# Fitting a helical minibinder to a DUF177 protein

The site on this DUF177 domain-containing protein from Bacteroidota mixes two kinds of chemistry. Its acidic side chains need polar or positive partners, while neighboring hydrophobic patches need covering without burying an unpaired charge. All structures and outcomes here are model predictions, untested by experiment.

Target: MKGLREYVIPFIGLKNGLHHFNFEIGAPFFSHFPDSLIRECGLFVDLAFDKKERLFVLNFDISGTISTECDRCGQALDLPIHGNHTLYVKKGEQPEEEDEEEDITWIADGESELDTSEWIYEFIHLSIPVRKLHPDLADGTPGCNPDILARLGHNEDQPKDSDPRWDQLRTIIKDK

Starting binder, 63 residues in two helices: QYRFIYKLIIKFYVRYLRDRRNSRRRRRRRRRRRRRRRRRRRQKSRARRSLRILRKLWRKLLQ

Backbone model:
């Protein structure tokens, strides 16, 4: 009954040009991704699928709310998120040398359908703000529980440089 | 204030390391050459995808 089939686009039966697909994303979607950092949510995804002869242009527009924890105080937070992401799907074999700046995926010439579920999963995570915080009150003060804030420092808890995996990560990312 | 983005970056970094390791392994014994070649291509594509996501998260953090 539930599954990921609704995220599969059988593109071979579509005319060239623009098509829209709308998805509602909640906890059942993330049940298929056991390592997900997101569980409860109410999200909408509008997929603009532009079918061309040997190229598909996919634009994902993501909006809604995730249930999470505040990065400052640690307490529950229902966070609105928005994101827009573009992916190119080309027919053919992936070249050995590929431009790392382009978000390109390759499919074999014989494929007739396209599973978008992993891309939706990834783009939702990319749409989460760098800092997940309770919104400020109308007077500009933090919206977190003041008792909890009083017990915490207002500085960052842990610099990213303290995790030894960061050094390896910097090497990989900087290797243009 | 950056607890989640750090967790997310580490998660995709671990995924990238897994995908990179799997793309470099040669499955011997009991595998036909054609199936092994096809599996290797898929795993290489997964590793490149994971790295692209990781770079996007990293750029987001630096902004």
């Amino acid at each position: 009954m539930k599954g990921l089939r609704e995220y599969v686009i059988p593109f071979i039966g579509l005319k060239n040009g623009l098509h829209h697909f709308n998805f509602e994303i909640g906890a059942p979607f993330f049940s298929h991704f056991p390592d997900s950092l997101i569980r409860e949510c109410g999200l909408f995804v509008d997929l603009a699928f532009d079918k061309k002869e040997r190229l598909f242009v996919l634009n994902f527009d993501i909006s809604g709310t995730i249930s999470t924890e505040c990065d400052r105080c640690g307490q529950a937070l229902d966070l609105p998120i928005h994101g827009n992401h573009t992916l190119y799907v080309k027919k053919g074999e992936q070249p050995e040398e590929e431009d790392e700046e382009e978000d390109i995926t390759w499919i074999a010439d014989g494929e007739s359908e396209l599973d978008t579920s992993e891309w939706i999963y990834e783009f939702i995570h990319l749409s989460i703000p760098v800092r997940k915080l309770h919104p400020d009150l109308a007077d500009g003060t933090p919206g977190c529980n003041p008792d909890i804030l009083a017990r915490l420092g207002h500085n960052e808890d842990q610099p990213k440089d303290s995790d030894p995996r960061w050094d390896q990560l910097r090497t990989i990312i900087k290797d243009k | 204030q950056y607890r989640f983005i750090y967790k997310l970056i580490i998660k995709f970094y671990v995924r990238y390391l897994r995908d990179r390791r799997n793309s470099r392994r040669r499955r011997r014994r009991r595998r036909r050459r054609r199936r092994r070649r096809r599996r290797r291509r898929r795993q290489k594509s997964r590793a490149r995808r994971s790295l692209r996501i990781l770079r996007k998260l990293w750029r987001k953090l630096l902004q």

Each candidate mutates the reference, meaning the best design so far. Mutated residues are always the binder's, and the residues they contact are the target's.

## The binder's ends and first helix

The first candidate combines Q1A, R59M and L62V. Q1 hydrogen-bonds to R131 and touches R72 and L133, R59 pairs with E101, and L62 has no steady partner. There is reason to expect much weaker binding. No reliable pose emerges, so the cause is unclear.

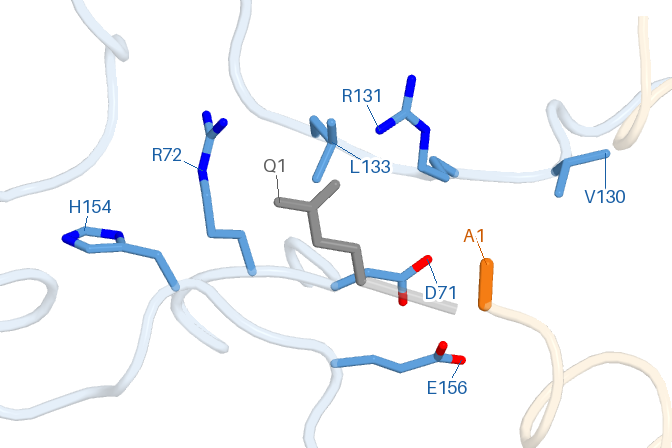
Q1A overlaid on the reference pose near target R72, R131 and L133, with the old side chain gray, the new one orange and target residues blue. Each close-up shows one of several predicted models, with close polar atoms joined by dashes; the text follows the consensus of the predictions, so the two can differ.

Next come R49H, L57K and K60R. R49 meets W119 and E122, L57 rests on L126, and K60 touches V130 while hydrogen-bonding to the L126 and I128 backbone. These mutations probably impair binding severely. The placement is uncertain, but a charge against L126 is one plausible cost.

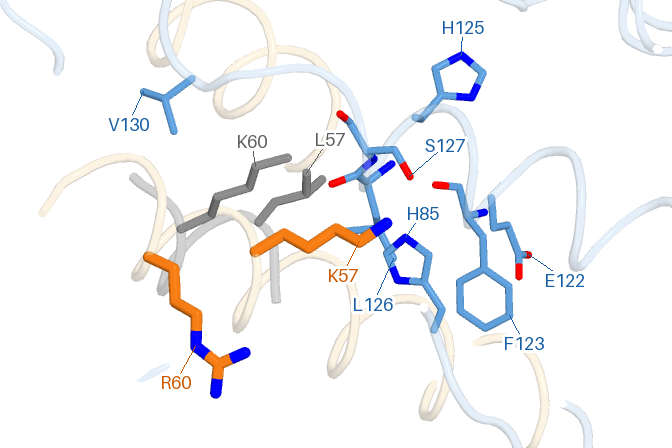
K60R and L57K overlaid on the reference pose near target L126 and V130.

Y6E, L8I and R41I replace contacts with K160 and W166, L37 and H125, and E93, respectively. This candidate is expected to fall far short of the reference. It has no dependable pose; glutamate may be a poor substitute for a ring beside W166.

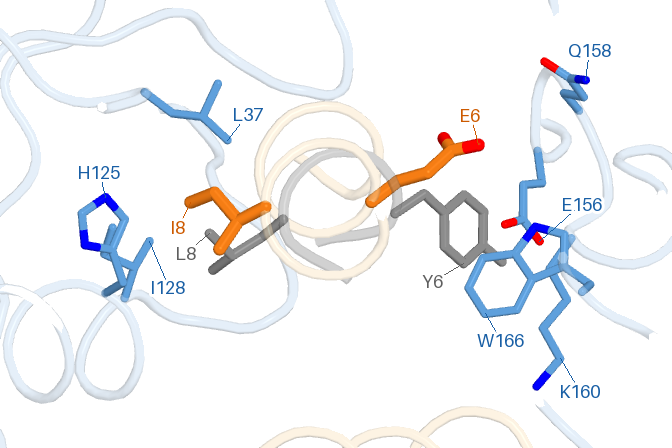
Y6E and L8I overlaid on the reference pose near target L37, H125 and W166.

Now take K7W, K11N and R48T. K7 grazes L37, K11 contacts D35, L37 and Y121, and R48 reaches Q94, the P95 and E96 backbone, and E98. The variant is predicted to engage the target more strongly and becomes the reference. N11 hydrogen-bonds to the D35 backbone, T48 to E98, and W7 only brushes L37 and P159. Binder F12 gains packing against target Y121 and H125, so shorter polar residues may allow closer seating, though no mutation is isolated.

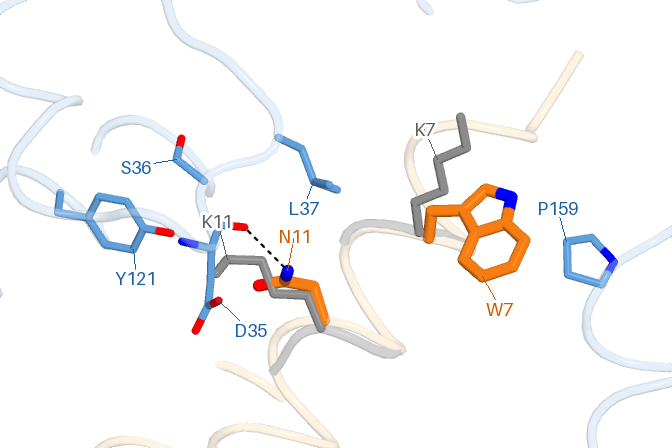
K11N and K7W near target D35, L37 and P159.

## Around the target's E118 and E122

In the I9F, R15E and I53R candidate, the outgoing I9 lies against W166 and L169, R15 forms a salt bridge with E122, and I53 touches that same glutamate. The interface is predicted to become much weaker. Without a trustworthy pose, repulsion between binder E15 and target E122 is only a suspect.

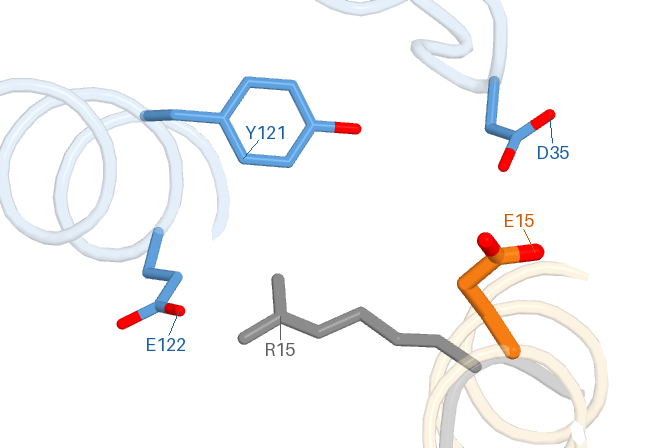
R15E overlaid on the reference pose near target Y121 and E122.

I9R, R46Y and K60H again alter the W166 and L169 contact, along with R46's salt bridge to E118 and K60's backbone bonds. There is reason to expect far weaker binding, and no clear pose forms. Both replacements for I9 are larger, so space may be tight there.

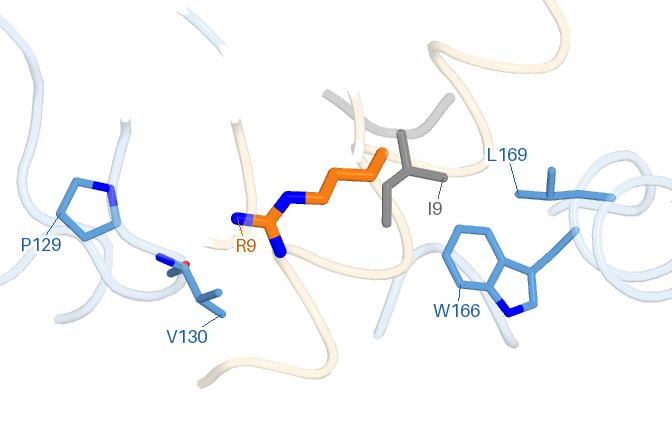
I9R overlaid on the reference pose near target W166 and L169.

R41A, R46S and K56E replace the partners of E93, E118 and D103, respectively. They probably impair binding. A41 has no steady contact, S46 scarcely reaches E118, and E56 keeps only the L126 packing. Losing these salt bridges on an acidic surface is the likely cost.

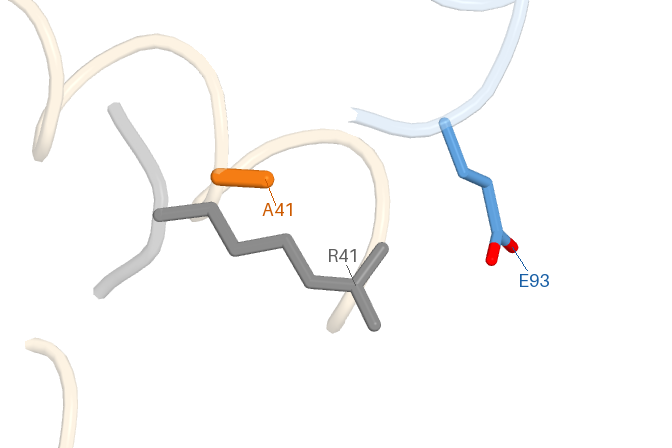
R41A near target E93.

Another candidate carries R3L, K44M and K56G. R3 skims D71, K44 hydrogen-bonds to the E96 backbone, and K56 contacts D103 and L126. It is expected to bind far less well than the reference. No pose is convincing; as with K56E, the charge pairing goes, and glycine may also loosen the helix.

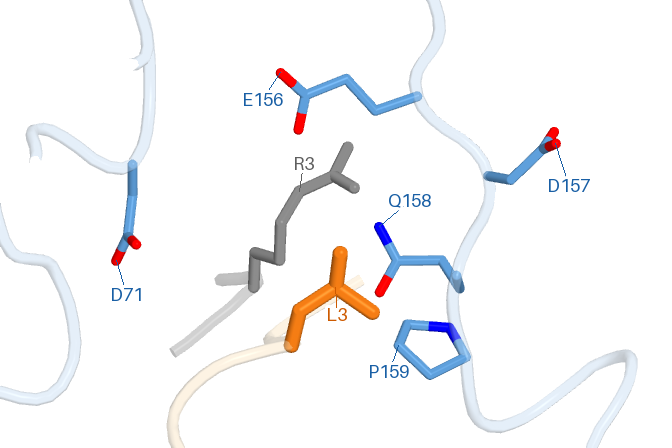
R3L overlaid on the reference pose near target D71 and D157.

Consider Y13V, R46H and K60F. Y13 covers R165, Q168, L169 and I172 and hydrogen-bonds to Q168, R46 pairs with E118, and K60 binds backbone beside V130. The variant is predicted to engage the target much less strongly. Its placement is unresolved, but valine cannot span the tyrosine's patch, and phenylalanine's side chain donates no hydrogen bond.

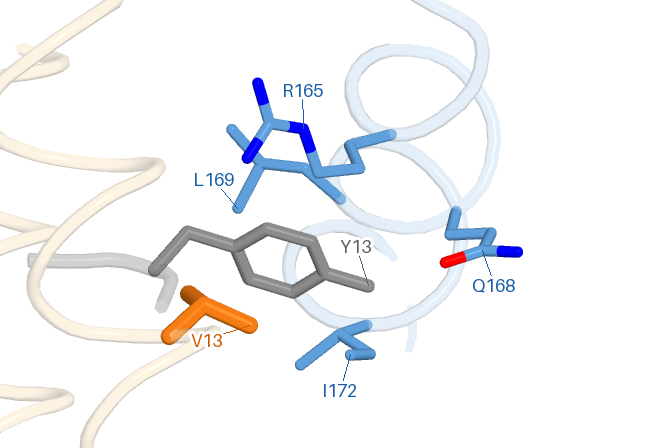
Y13V overlaid on the reference pose near target Q168, L169 and I172.

Y2E, K44R and I53R change residues that meet V130 and R131, the E96 backbone, and E122, respectively. Under these mutations the modelled interface weakens sharply, with no credible pose. I53R has now appeared in two such candidates, suggesting that arginine fits badly even near a glutamate.

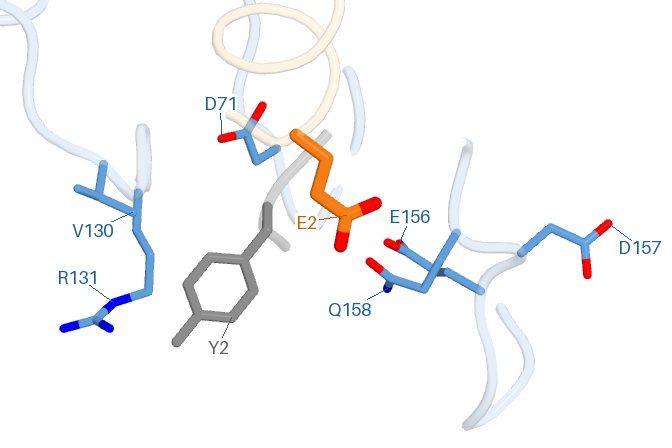
Y2E overlaid on the reference pose near target V130 and R131.

## The rim of the site

Next are Q1N, S45N and R59K. Q1 currently contacts R131 and, through a backbone bond, E156; S45 grazes Q94, and R59 pairs with E101. There is reason to expect stronger binding, and this becomes the reference. N1 keeps R131, K59 has no steady partner, and N45 hydrogen-bonds to the W106 backbone. Binder R41 also reaches that backbone, and binder R38 pairs with target E111. These additions may outweigh the lost E101 bridge, though credit cannot be divided.

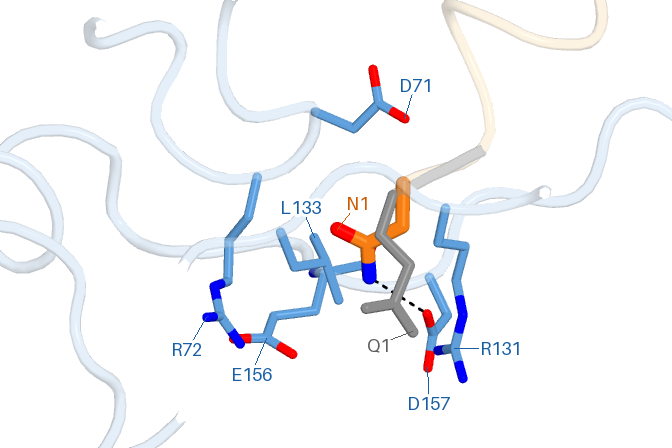
Q1N near target R131 and E156.

W7M, L8I and Y16K alter a glancing contact with L37, packing on L37 and H125, and packing on I172, respectively. They probably impair binding greatly. No firm pose results; lysine may cover I172 poorly, and this second setback involving L8I hints that branching matters.

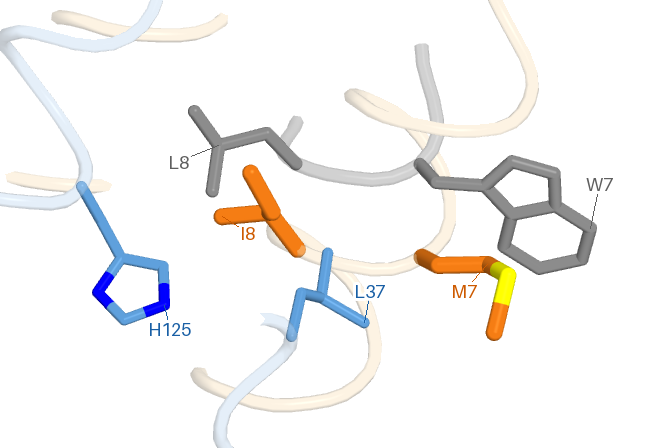
L8I and W7M near target L37 and H125.

Y6I, N11H and T48N replace residues hydrogen-bonded to the K160 backbone, the D35 backbone and Q94, respectively; Y6 also touches W166. The candidate is expected to fall well below the reference. I6 keeps W166, H11 touches D35 and bonds to Y121, and N48 hardly reaches Q94. The original hydrogen bonds vanish, as do salt bridges from binder R18 and R38, which may explain the drop.

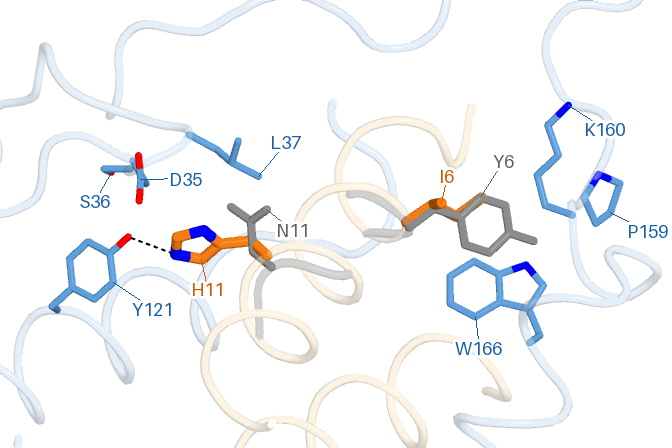
Y6I and N11H near target D35, Y121, K160 and W166.

Then come N1W, R52K and R55F. N1 rests on R131, R52 engages E98, D103 and the I104 backbone, and R55 brushes E100, I173 and D175. The variant is predicted to bind much less strongly. With no reliable pose, one guess is that lysine cannot reproduce arginine's spread of polar contacts.

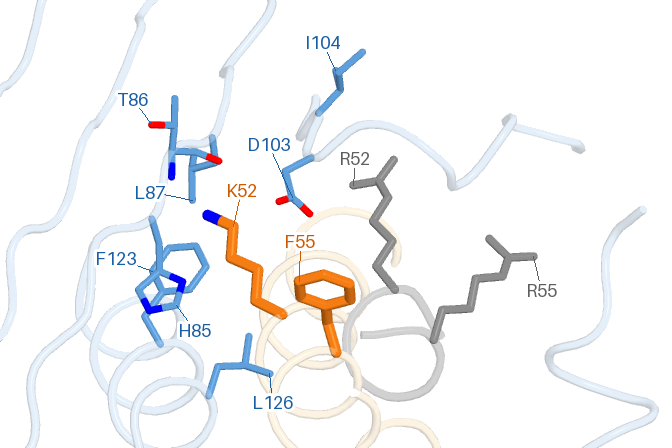
R52K and R55F overlaid on the reference pose near target D103 and I104.

## The hydrophobic patches at L126 and W166

L51K, I53V and K60Q change residues touching I172, E122 and L126, and V130 and the L126 backbone, respectively. The interface is predicted to weaken. K51 adds a salt bridge to E100, but V53 loses L126, and Q60 keeps the backbone bond while losing V130. The new charge pair apparently does not repay the lost packing.

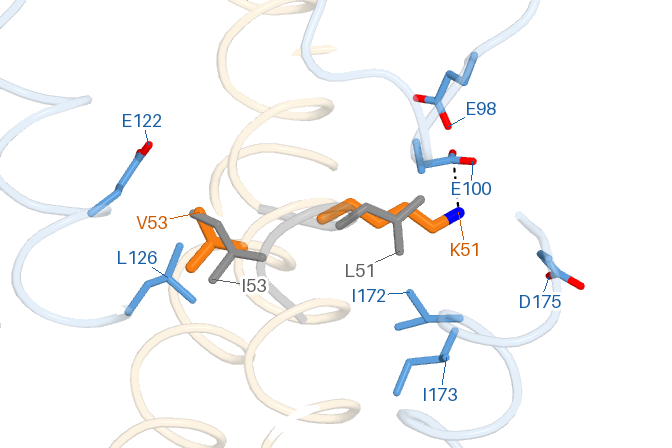
L51K and I53V near target E100, E122, L126 and I172.

With N1I, Y6M and R55K, the old contacts are N1 on R131, Y6 on W166 and the K160 backbone, and R55 lightly on E100, I173 and D175. There is reason to expect weaker binding. I1 keeps R131 and K55 touches K176, while M6 loses the hydrogen bond and only skims W166. All the position 6 results fit a preference for tyrosine's ring and hydroxyl.

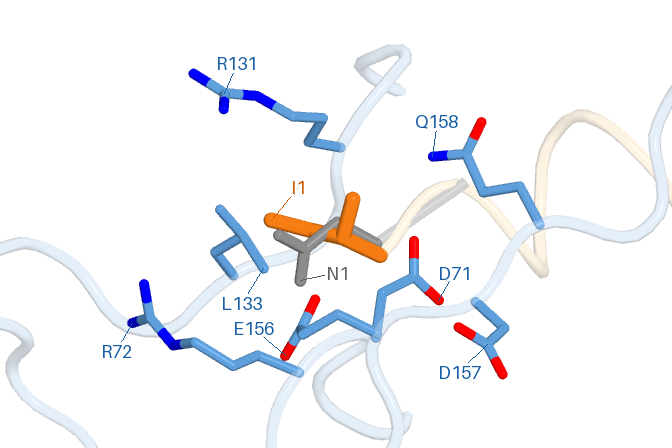
N1I near target R131 and L133.

N1Q, T48R and W58L restore two starting residues, at the R131 and Q94 contacts, and replace a tryptophan spanning W166, L169, R170 and I173. They probably impair binding. Q1 hydrogen-bonds to R131, R48 lies against Q94, and L58 reaches only I172 and I173. Binder Y16 also loses target I172. Reduced hydrophobic coverage is a likely cause, though the reversions may contribute.

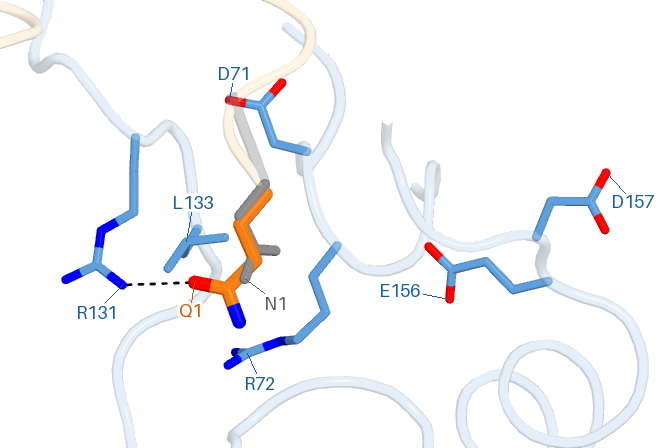
N1Q near target R131 and L133.

## What the target wants

The best design carries Q1N, K7W, K11N, S45N, R48T and R59K. It has a confidently modelled interface and is predicted to bind far better than the start.

Final binder: NYRFIYWLIINFYVRYLRDRRNSRRRRRRRRRRRRRRRRRRRQKNRATRSLRILRKLWKKLLQ

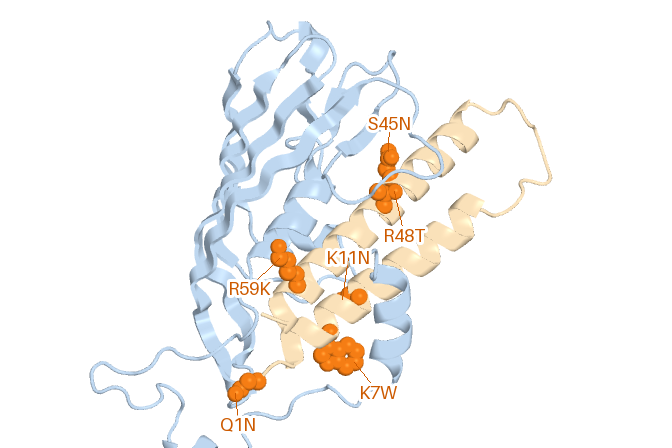
The final complex, with the target pale blue, the binder pale orange and side chains that differ from the start as orange spheres.

Because mutations came in groups, preferences at single positions remain inferences. The predictions favor binder aromatics Y6, Y13, Y16 and W58, plus a compact I9, over the target's W166 to I173 patch. They also favor binder F4 and L8 against target L37, and binder I53 and L57 against target L126.

Around that core, they favor positive binder residues facing target acids: R15 and R49 at E122, R41 at E93, R46 at E118, R52 at E98 and K56 at D103. Binder K60 suits the target's L126 backbone and V130, while short polar residues at binder positions 11, 45 and 48 supply hydrogen bonds along the rim.

The predictions argue against shrinking those aromatics, putting charges into the hydrophobic core, and neutralizing or reversing that set of positive residues. Even conservative swaps such as L8I deserve caution.